Interviewer: An arginine on a helix of the LemA protein from Asanoa ferruginea meets this antibody Fv's light chain, with a leucine one turn away.

The target is: MLALLGTVVGASVTLFADRVRARRDQNLRRHETLRNAYGTYLGALHTTSEELRAVSLGEHAADVSRQSAARTAFRSAKLNIHREQLVLLAPERAVLAGDEAFRTLRELRDVVAEGGDLQSVEYQQVLDRYQAALGTLRDVMRADLGSPALGHGVTF

The starting design is: VH: EVQLVESGGGLVQPGGSLRLSCATSGFALGYWAMSWVRQPPGKALEWLGFIRDKKKGGTTEYSASVKGRFSISRDNSQSILYLQMNTLRAEDSATYYCARSQPLFYNMKYWGQGTSVTVSS VL: DIVMTQSPSSLAVSAGEKVTMSCKSSQSLYNSKYELNYLAWYQQKPGQSPKLLIYWAFLRLSGVPDRFTGSGSGTDFTLTINGVQAEDLAVYYCKQDYSGITFGGGTKLELK

Predicted complex (target, then binder):
């Protein structure tokens, strides 16, 4: 009788402990997956921004038009692919903020393609809007990764 | 560095007019939504109106309390935002702020220091 | 027009205490497409211009201390300061930008 009851109680405690560990491990994997997607997207934005800056300074092959160089710079970090990963993994607020950063950077591509550089008003204002959009995106990403209270409040 | 500096406040009689200026620097004024907000002494903030960025047509909207009496304009080449105030009343006495909105929505991240307007006989 | 009602109008606390203040809107501020609320919190210290603290109900602007937490949805919103410091003495305003722009009446935070 006592040995049987001890076995049943012991098995129940073990099953509960296993479930707690499994849930913790799943939460850690989801957090890491989201962090990796966010880091990849931010990296792609940064690389694209730096490549467009380089084109604006004339840093491209002499036999490549500025228009073609700007389009190549925009595609080089596969920004669109990483944006699609964001759509799959992130809350809609992060997608909204990420799309704004994408659209302003695409505007910068077009300004650069038309001859814009650091001296032109059009380049400066698009860059400023991109940086503001990037700030909002970082705020969202930090909230999603760094605050369990916000994560619980927004898990819906 | 984004900076906003209001000026043009002062003492004015009821029924009078006053034009406030907001000198801006560190950004291209025409590409941002800009607001005017006032605060009577010891009272709450009151939004007055905004002017949209050029990509959204540069259109204006006003609160019901000032619509028809106040108008917002800007000179993008000189980086100055204006608030024209007509038919002033005692209840228009306040500190007046200009503010710049962030993208996507009208969250005002950057504010000027304010300029004081007193409407009194 | 959307009316924003803040409560209490003032409160006094000791340093290190947890403070909670309420903001209620006359209409829902929730956008179901983006799953966010058009509600922001501003801090105004004596003699200073307002400062944006929190937007979309819960997002802290970069540089805002972690002790500030925004929460709520729809018509009911809360600003919480977890461990009030002397530098937090201010009037706090909520603001909506769902339809037009409207500020609440403010909540004044004082140190005992």
């Amino acid at each position: 009788m006592l040995a049987l009851l001890g076995t049943v109680v012991g098995a129940s405690v073990t099953l509960f402990a296993d479930r707690v560990r499994a849930r913790r491990d799943q939460n850690l994997r989801r957090h890491e997956t989201l962090r990796n997607a966010y880091g990849t997207y931010l990296g792609a934005l940064h690389t694209t921004s730096e490549e467009l800056r380089a084109v604006s300074l004339g840093e491209h092959a002499a036999d490549v038009s500025r228009q073609s160089a700007a389009r190549t710079a925009f595609r080089s970090a596969k920004l669109n692919i990483h944006r699609e990963q964001l759509v799959l993994l992130a809350p809609e607020r992060a997608v909204l903020a990420g799309d704004e950063a994408f659209r302003t950077l695409r505007e910068l591509r077009d300004v650069v393609a038309e001859g814009g550089d650091l001296q032109s008003v059009e380049y400066q204002q698009v860059l400023d809007r991109y940086q503001a959009a990037l700030g909002t995106l970082r705020d969202v990403m930090r909230a999603d990764l760094g605050s369990p209270a916000l994560g619980h409040g927004v898990t819906f | 560095e984004v900076q906003l500096v209001e000026s043009g406040g002062g003492l004015v009689q009821p029924g009078g007019s006053l034009r406030l200026s907001c000198a801006t620097s560190g950004f291209a004024l025409g590409y941002w939504a800009m607001s005017w907000v006032r605060q009577p002494p010891g009272k709450a903030l009151e939004w007055l109106g905004f002017i949209r960025d050029k990509k959204k047509g540069g259109t204006t909207e006003y609160s019901a309390s000032v619509k028809g009496r106040f108008s917002i304009s800007r000179d993008n080449s000189q980086s100055i935002l204006y608030l024209q105030m007509n038919t002033l009343r005692a209840e228009d006495s306040a500190t007046y702020y200009c503010a710049r909105s962030q993208p996507l929505f009208y969250n005002m991240k950057y504010w000027g220091q304010g300029t004081s307007v007193t409407v009194s006989s | 027009d959307i009316v924003m009602t803040q409560s209490p109008s003032s409160l006094a606390v000791s340093a290190g205490e947890k403070v909670t203040m309420s903001c209620k809107s006359s209409q829902s501020l929730y956008n179901s497409k983006y799953e966010l609320n058009y509600l922001a919190w501003y801090q105004q210290k004596p003699g200073q211009s307002p400062k944006l603290l929190i937007y979309w109900a819960f997002l802290r602007l970069s540089g805002v201390p972690d002790r500030f937490t925004g929460s709520g949805s729809g018509t009911d919103f809360t600003l919480t300061i977890n461990g009030v410091q002397a530098e937090d003495l201010a009037v706090y305003y909520c603001k909506q930008d769902y339809s037009g722009i409207t500020f609440g009446g403010g909540t004044k935070l004082e140190l005992k």

How should we read this interface?

Designer: Every structure and outcome here is computed, and none is measured. HC and LC mark the antibody's heavy and light chains, each numbered sequentially; unmarked residues, like that arginine, R93, are the target's.

Interviewer: Take HC Y31F + LC L36I + LC L61H. HC Y31 rests on Q125 and makes a backbone hydrogen bond to R129. LC L36 grazes R93 and L96, and LC L61 grazes D139.

Designer: This mutant outperforms the start in silico and becomes the reference. HC F31 keeps Q125 without the hydrogen bond, LC H61 stays peripheral, and LC I36 settles against R93. That closer packing may help, though no edit is isolated.

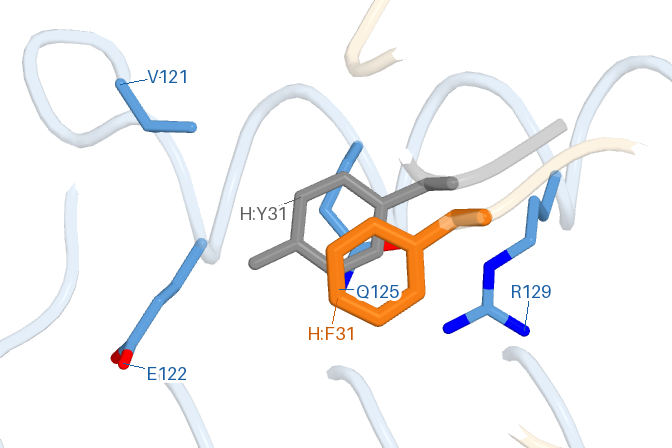
HC Y31F beside V121, E122, Q125 and R129, with the old side chain gray, the new orange and target residues blue. Each close-up shows one of several predicted models, with close polar atoms joined by dashes; the text counts only contacts that most of the models share.

Interviewer: What about LC L59I + LC G100L? The CDR-L2 leucine lies against V140, while the CDR-L3 glycine has no lasting contact.

Designer: The pair is predicted to be advantageous, so the reference takes both. LC I59 covers D139 as well as V140, although LC R60 loses a backbone hydrogen bond to R142. Isoleucine's earlier branch may fit this surface better. LC L100 makes no stable contact, so any contribution is probably indirect.

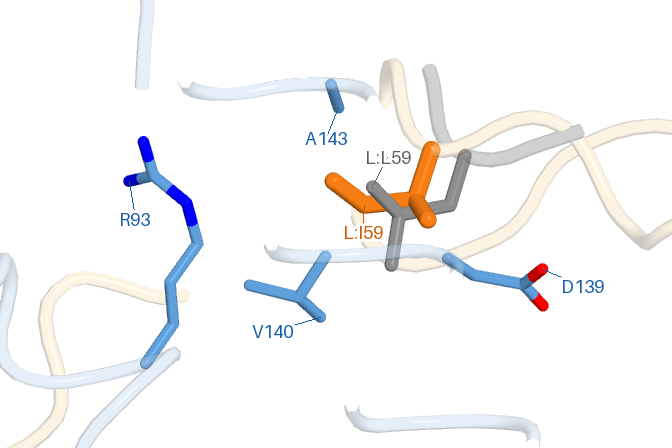
LC L59I with R93, D139, V140 and A143.

Interviewer: And HC F31G + HC L104K + LC Y34I? HC F31 touches Q125, and HC L104, in CDR-H3, covers L96 and E100. LC Y34 lies on L96 and bonds backbone to backbone with R93.

Designer: It underperforms in silico. HC K104 forms a salt bridge with E100 but leaves L96 and approaches the positive R103. HC G31 hardly reaches the target, and LC I34 loses the backbone bond. One charge pair apparently cannot repay these losses.

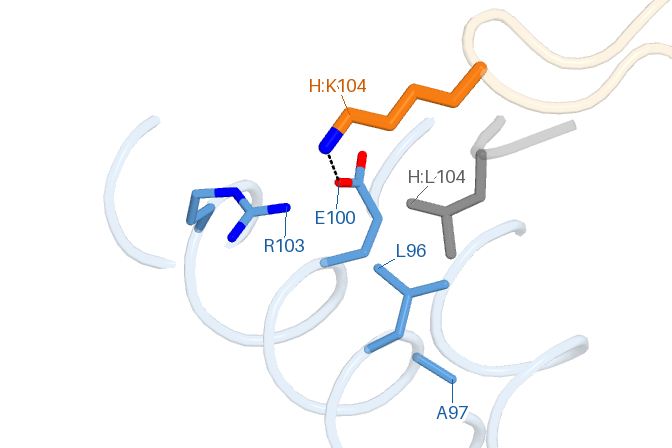
HC L104K with L96, A97, E100 and R103.

Interviewer: Consider HC G26F + HC W32F + LC F58L. HC G26 skims D128, HC W32 spans D128, R129 and A132, and LC F58 bridges R93 and A143.

Designer: That is predicted to be severely damaging. HC F26 remains marginal, HC F32 holds only R129, and LC L58 loses contact. Both smaller side chains probably lack the surface to span their sites.

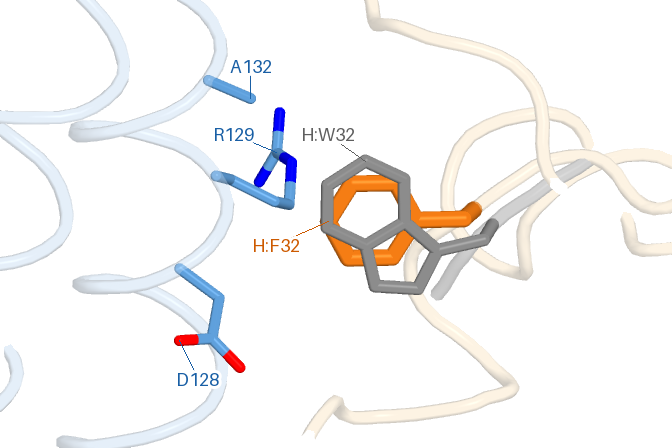
HC W32F with D128, R129 and A132.

Interviewer: How does HC A28G + HC K109Q fare? The alanine brushes Q125, and the lysine has no consistent partner.

Designer: In silico, it underperforms the reference. HC G28 still brushes Q125 and HC Q109 stays clear, so contacts offer no explanation.

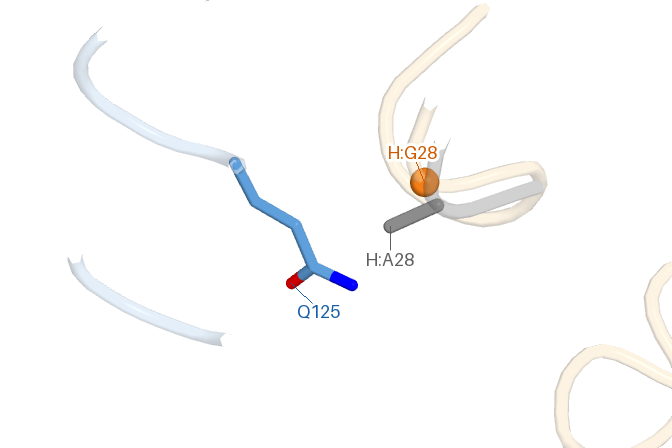
HC A28G near Q125.

Interviewer: Suppose it is HC A28G + LC I101T, where the CDR-L3 isoleucine also lacks a target partner.

Designer: This too is predicted to be damaging, with contacts essentially unchanged. The shared glycine might loosen CDR-H1, but it never appears alone.

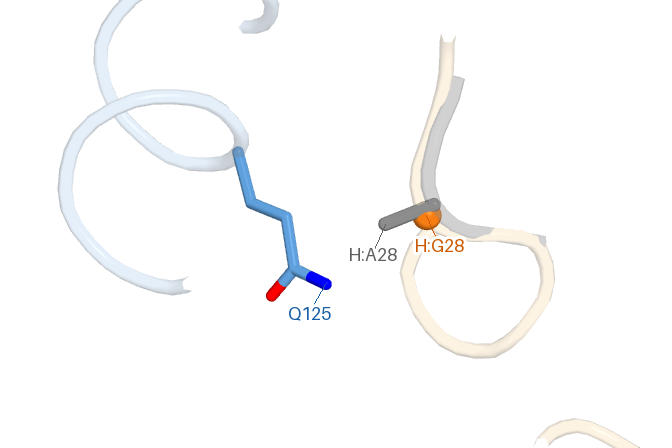
HC A28G and the neighboring Q125.

Interviewer: Now HC F31Y + LC Y34K + LC R60K. The two rings sit on Q125 and L96 respectively, and LC R60 just reaches D139.

Designer: The mutant is predicted to be tolerated, roughly matching the reference, which stays. HC Y31 keeps Q125, and LC K60 remains marginal. LC K34 gives up L96 but preserves the backbone bond to R93, suggesting the ring is dispensable here.

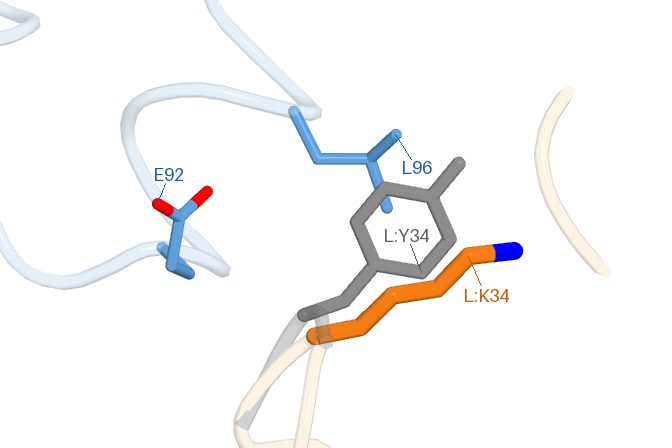
LC Y34K with E92 and L96.

Interviewer: What of HC F31L + LC Y55F? Besides the ring on Q125, this changes a framework tyrosine that presses on T136 and D139 and hydrogen-bonds to the latter.

Designer: It underperforms in silico, despite new contacts. HC L31 adds R129, LC F55 adds V140, and LC H61 now bonds to D139. The missing tyrosine hydroxyl may matter, since a covered carboxylate benefits from a well-placed donor.

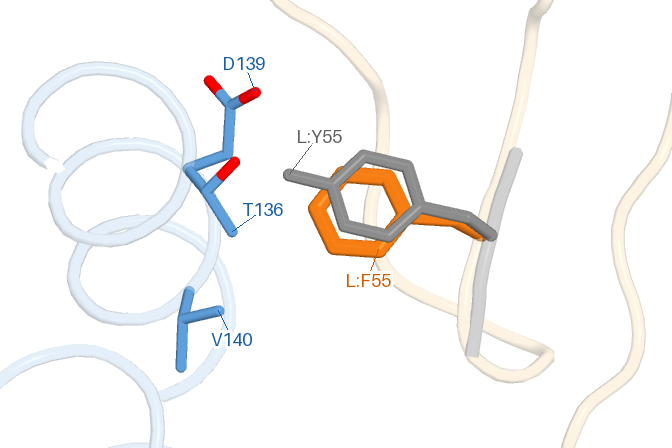
LC Y55F with T136, D139 and V140.

Interviewer: Take HC P103V + LC K33R + LC F58Y. The proline rests on A132, the lysine grazes E92, and the phenylalanine lies across R93 and A143.

Designer: The prediction is heavily damaging. LC Y58 gains a hydrogen bond to R93, HC V103 adds E100, and LC R33 stays peripheral, while LC Y55 loses T136. Removing proline might reshape CDR-H3, but the contacts explain little of the drop.

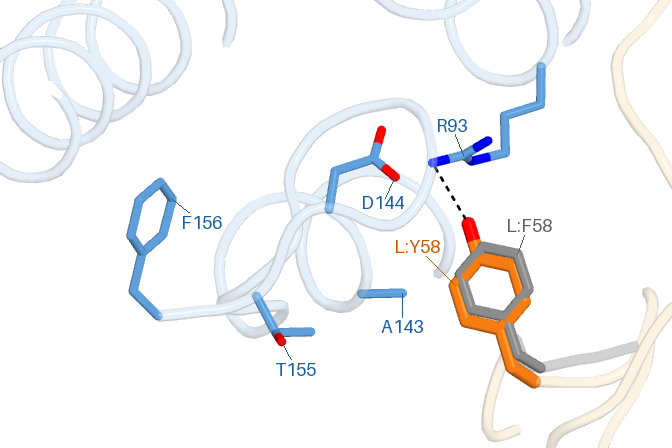
LC F58Y with R93, A143, D144, T155 and F156.

Interviewer: And HC F105L + LC Y34N? In the reference, HC F105 has no persistent contact, while LC Y34 engages R93 and L96.

Designer: This pair underperforms in silico. HC L105 also stays clear, and LC N34 only skims E92, R93 and L96. Losing the backbone bond along with the packing is a plausible cause.

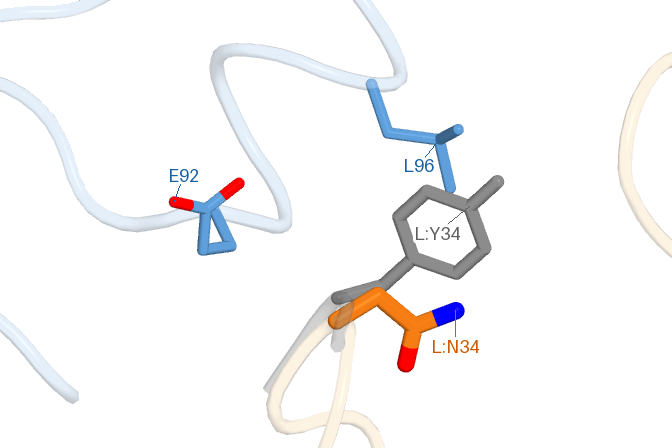
LC Y34N with E92 and L96.

Interviewer: Consider HC F31Y + LC K33Y + LC I59L. The old residues respectively touch Q125, graze E92, and cover D139 and V140.

Designer: It underperforms by a wide margin in silico. HC Y31 keeps Q125 and LC Y33 remains marginal, but LC L59 loses D139 and LC E35 leaves E92. Since HC F31Y appears in a tolerated mutant, suspicion falls on the LC edits.

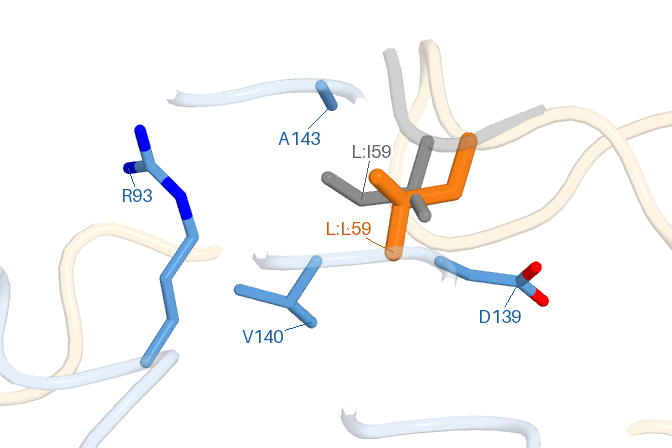
LC I59L with R93, D139, V140 and A143.

Interviewer: What happens with HC F31E + LC E35Y + LC Y55T? The originals meet Q125, E92, and the T136 and D139 pair, respectively.

Designer: They are predicted to be very damaging together, and the complex cannot be placed reliably. Threonine is probably too short to replace tyrosine at D139, but new contacts cannot be read.

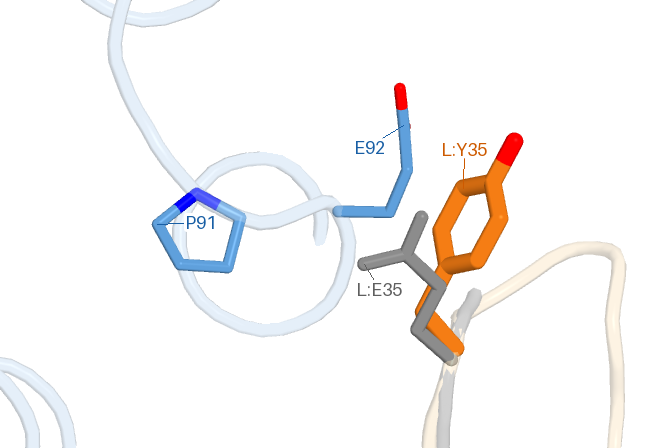
LC E35Y laid onto the reference's pose, with P91 and E92.

Interviewer: How about HC L104V + LC Y34E? Both old side chains lie on L96, with HC L104 also on E100.

Designer: In silico, this mutant underperforms sharply. HC V104 keeps only E100, and HC P103 loses A132. LC E34 retains the backbone bond, so that alone is insufficient. Neither covers L96 now, and the added negative charge may be unwelcome near E92.

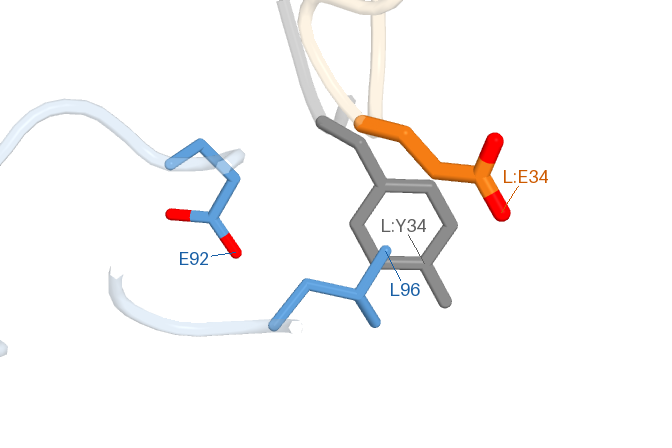
LC Y34E with E92 and L96.

Interviewer: Then HC F31L + LC E35N + LC I36Y, replacing residues that touch Q125, E92 and R93 respectively?

Designer: The combination is predicted to be strongly damaging, with no dependable binding arrangement. A bulky tyrosine might crowd R93, though that is conjecture.

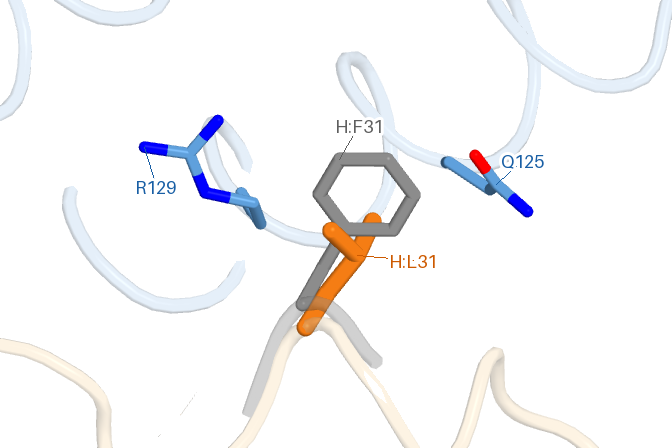
HC F31L with Q125 and R129.

Interviewer: And LC Y34L + LC F58L? Both aromatic residues engage R93, with the first also on L96 and the second on A143.

Designer: It greatly underperforms in silico. LC L34 loses the backbone bond and merely brushes the helix, while LC L58 again loses contact. Weakening both holds on R93 likely costs too much.

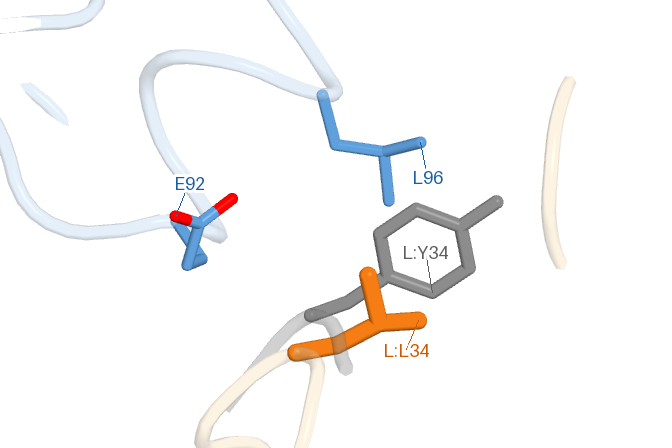
LC Y34L with E92 and L96.

Interviewer: Which design comes out best overall?

Designer: The reference carrying HC Y31F + LC L36I + LC L59I + LC L61H + LC G100L. It far outperforms the start in silico, with a confidently modelled interface.

Its sequence is: VH: EVQLVESGGGLVQPGGSLRLSCATSGFALGFWAMSWVRQPPGKALEWLGFIRDKKKGGTTEYSASVKGRFSISRDNSQSILYLQMNTLRAEDSATYYCARSQPLFYNMKYWGQGTSVTVSS VL: DIVMTQSPSSLAVSAGEKVTMSCKSSQSLYNSKYEINYLAWYQQKPGQSPKLLIYWAFIRHSGVPDRFTGSGSGTDFTLTINGVQAEDLAVYYCKQDYSLITFGGGTKLELK

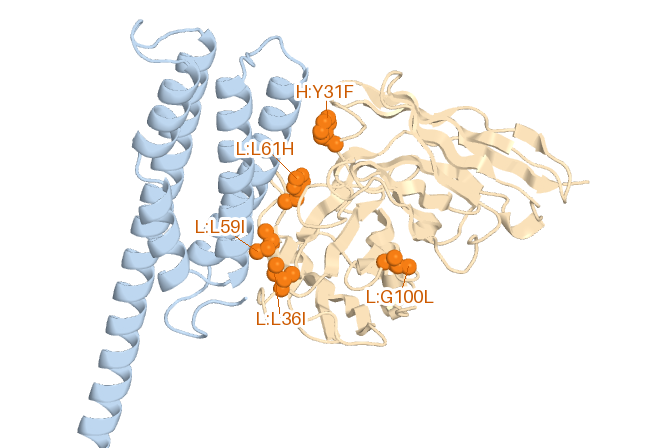
The final complex, with the target pale blue, the binder pale orange and side chains that differ from the start as orange spheres.

Interviewer: So what does this target want?

Designer: The predictions favor broad packing across its helices, although the combined edits leave individual roles inferred. Around R93, they favor phenylalanine at LC 58, tryptophan at LC 56, isoleucine at LC 36 and a backbone bond from LC 34, where tyrosine or lysine serves. Tyrosine at LC 55 and isoleucine at LC 59 suit the D139 and V140 surface, and LC E35 rests on E92.

On the heavy chain, they favor leucine at HC 104 over L96, proline at HC 103 on A132, tryptophan at HC 32 across D128, R129 and A132, and an aromatic ring at HC 31 on Q125. HC K55 supplies a salt bridge to E107.

They disfavor shrinking the spanning rings, uncovering L96, adding glycine to CDR-H1, and trading packing for a single charge pair.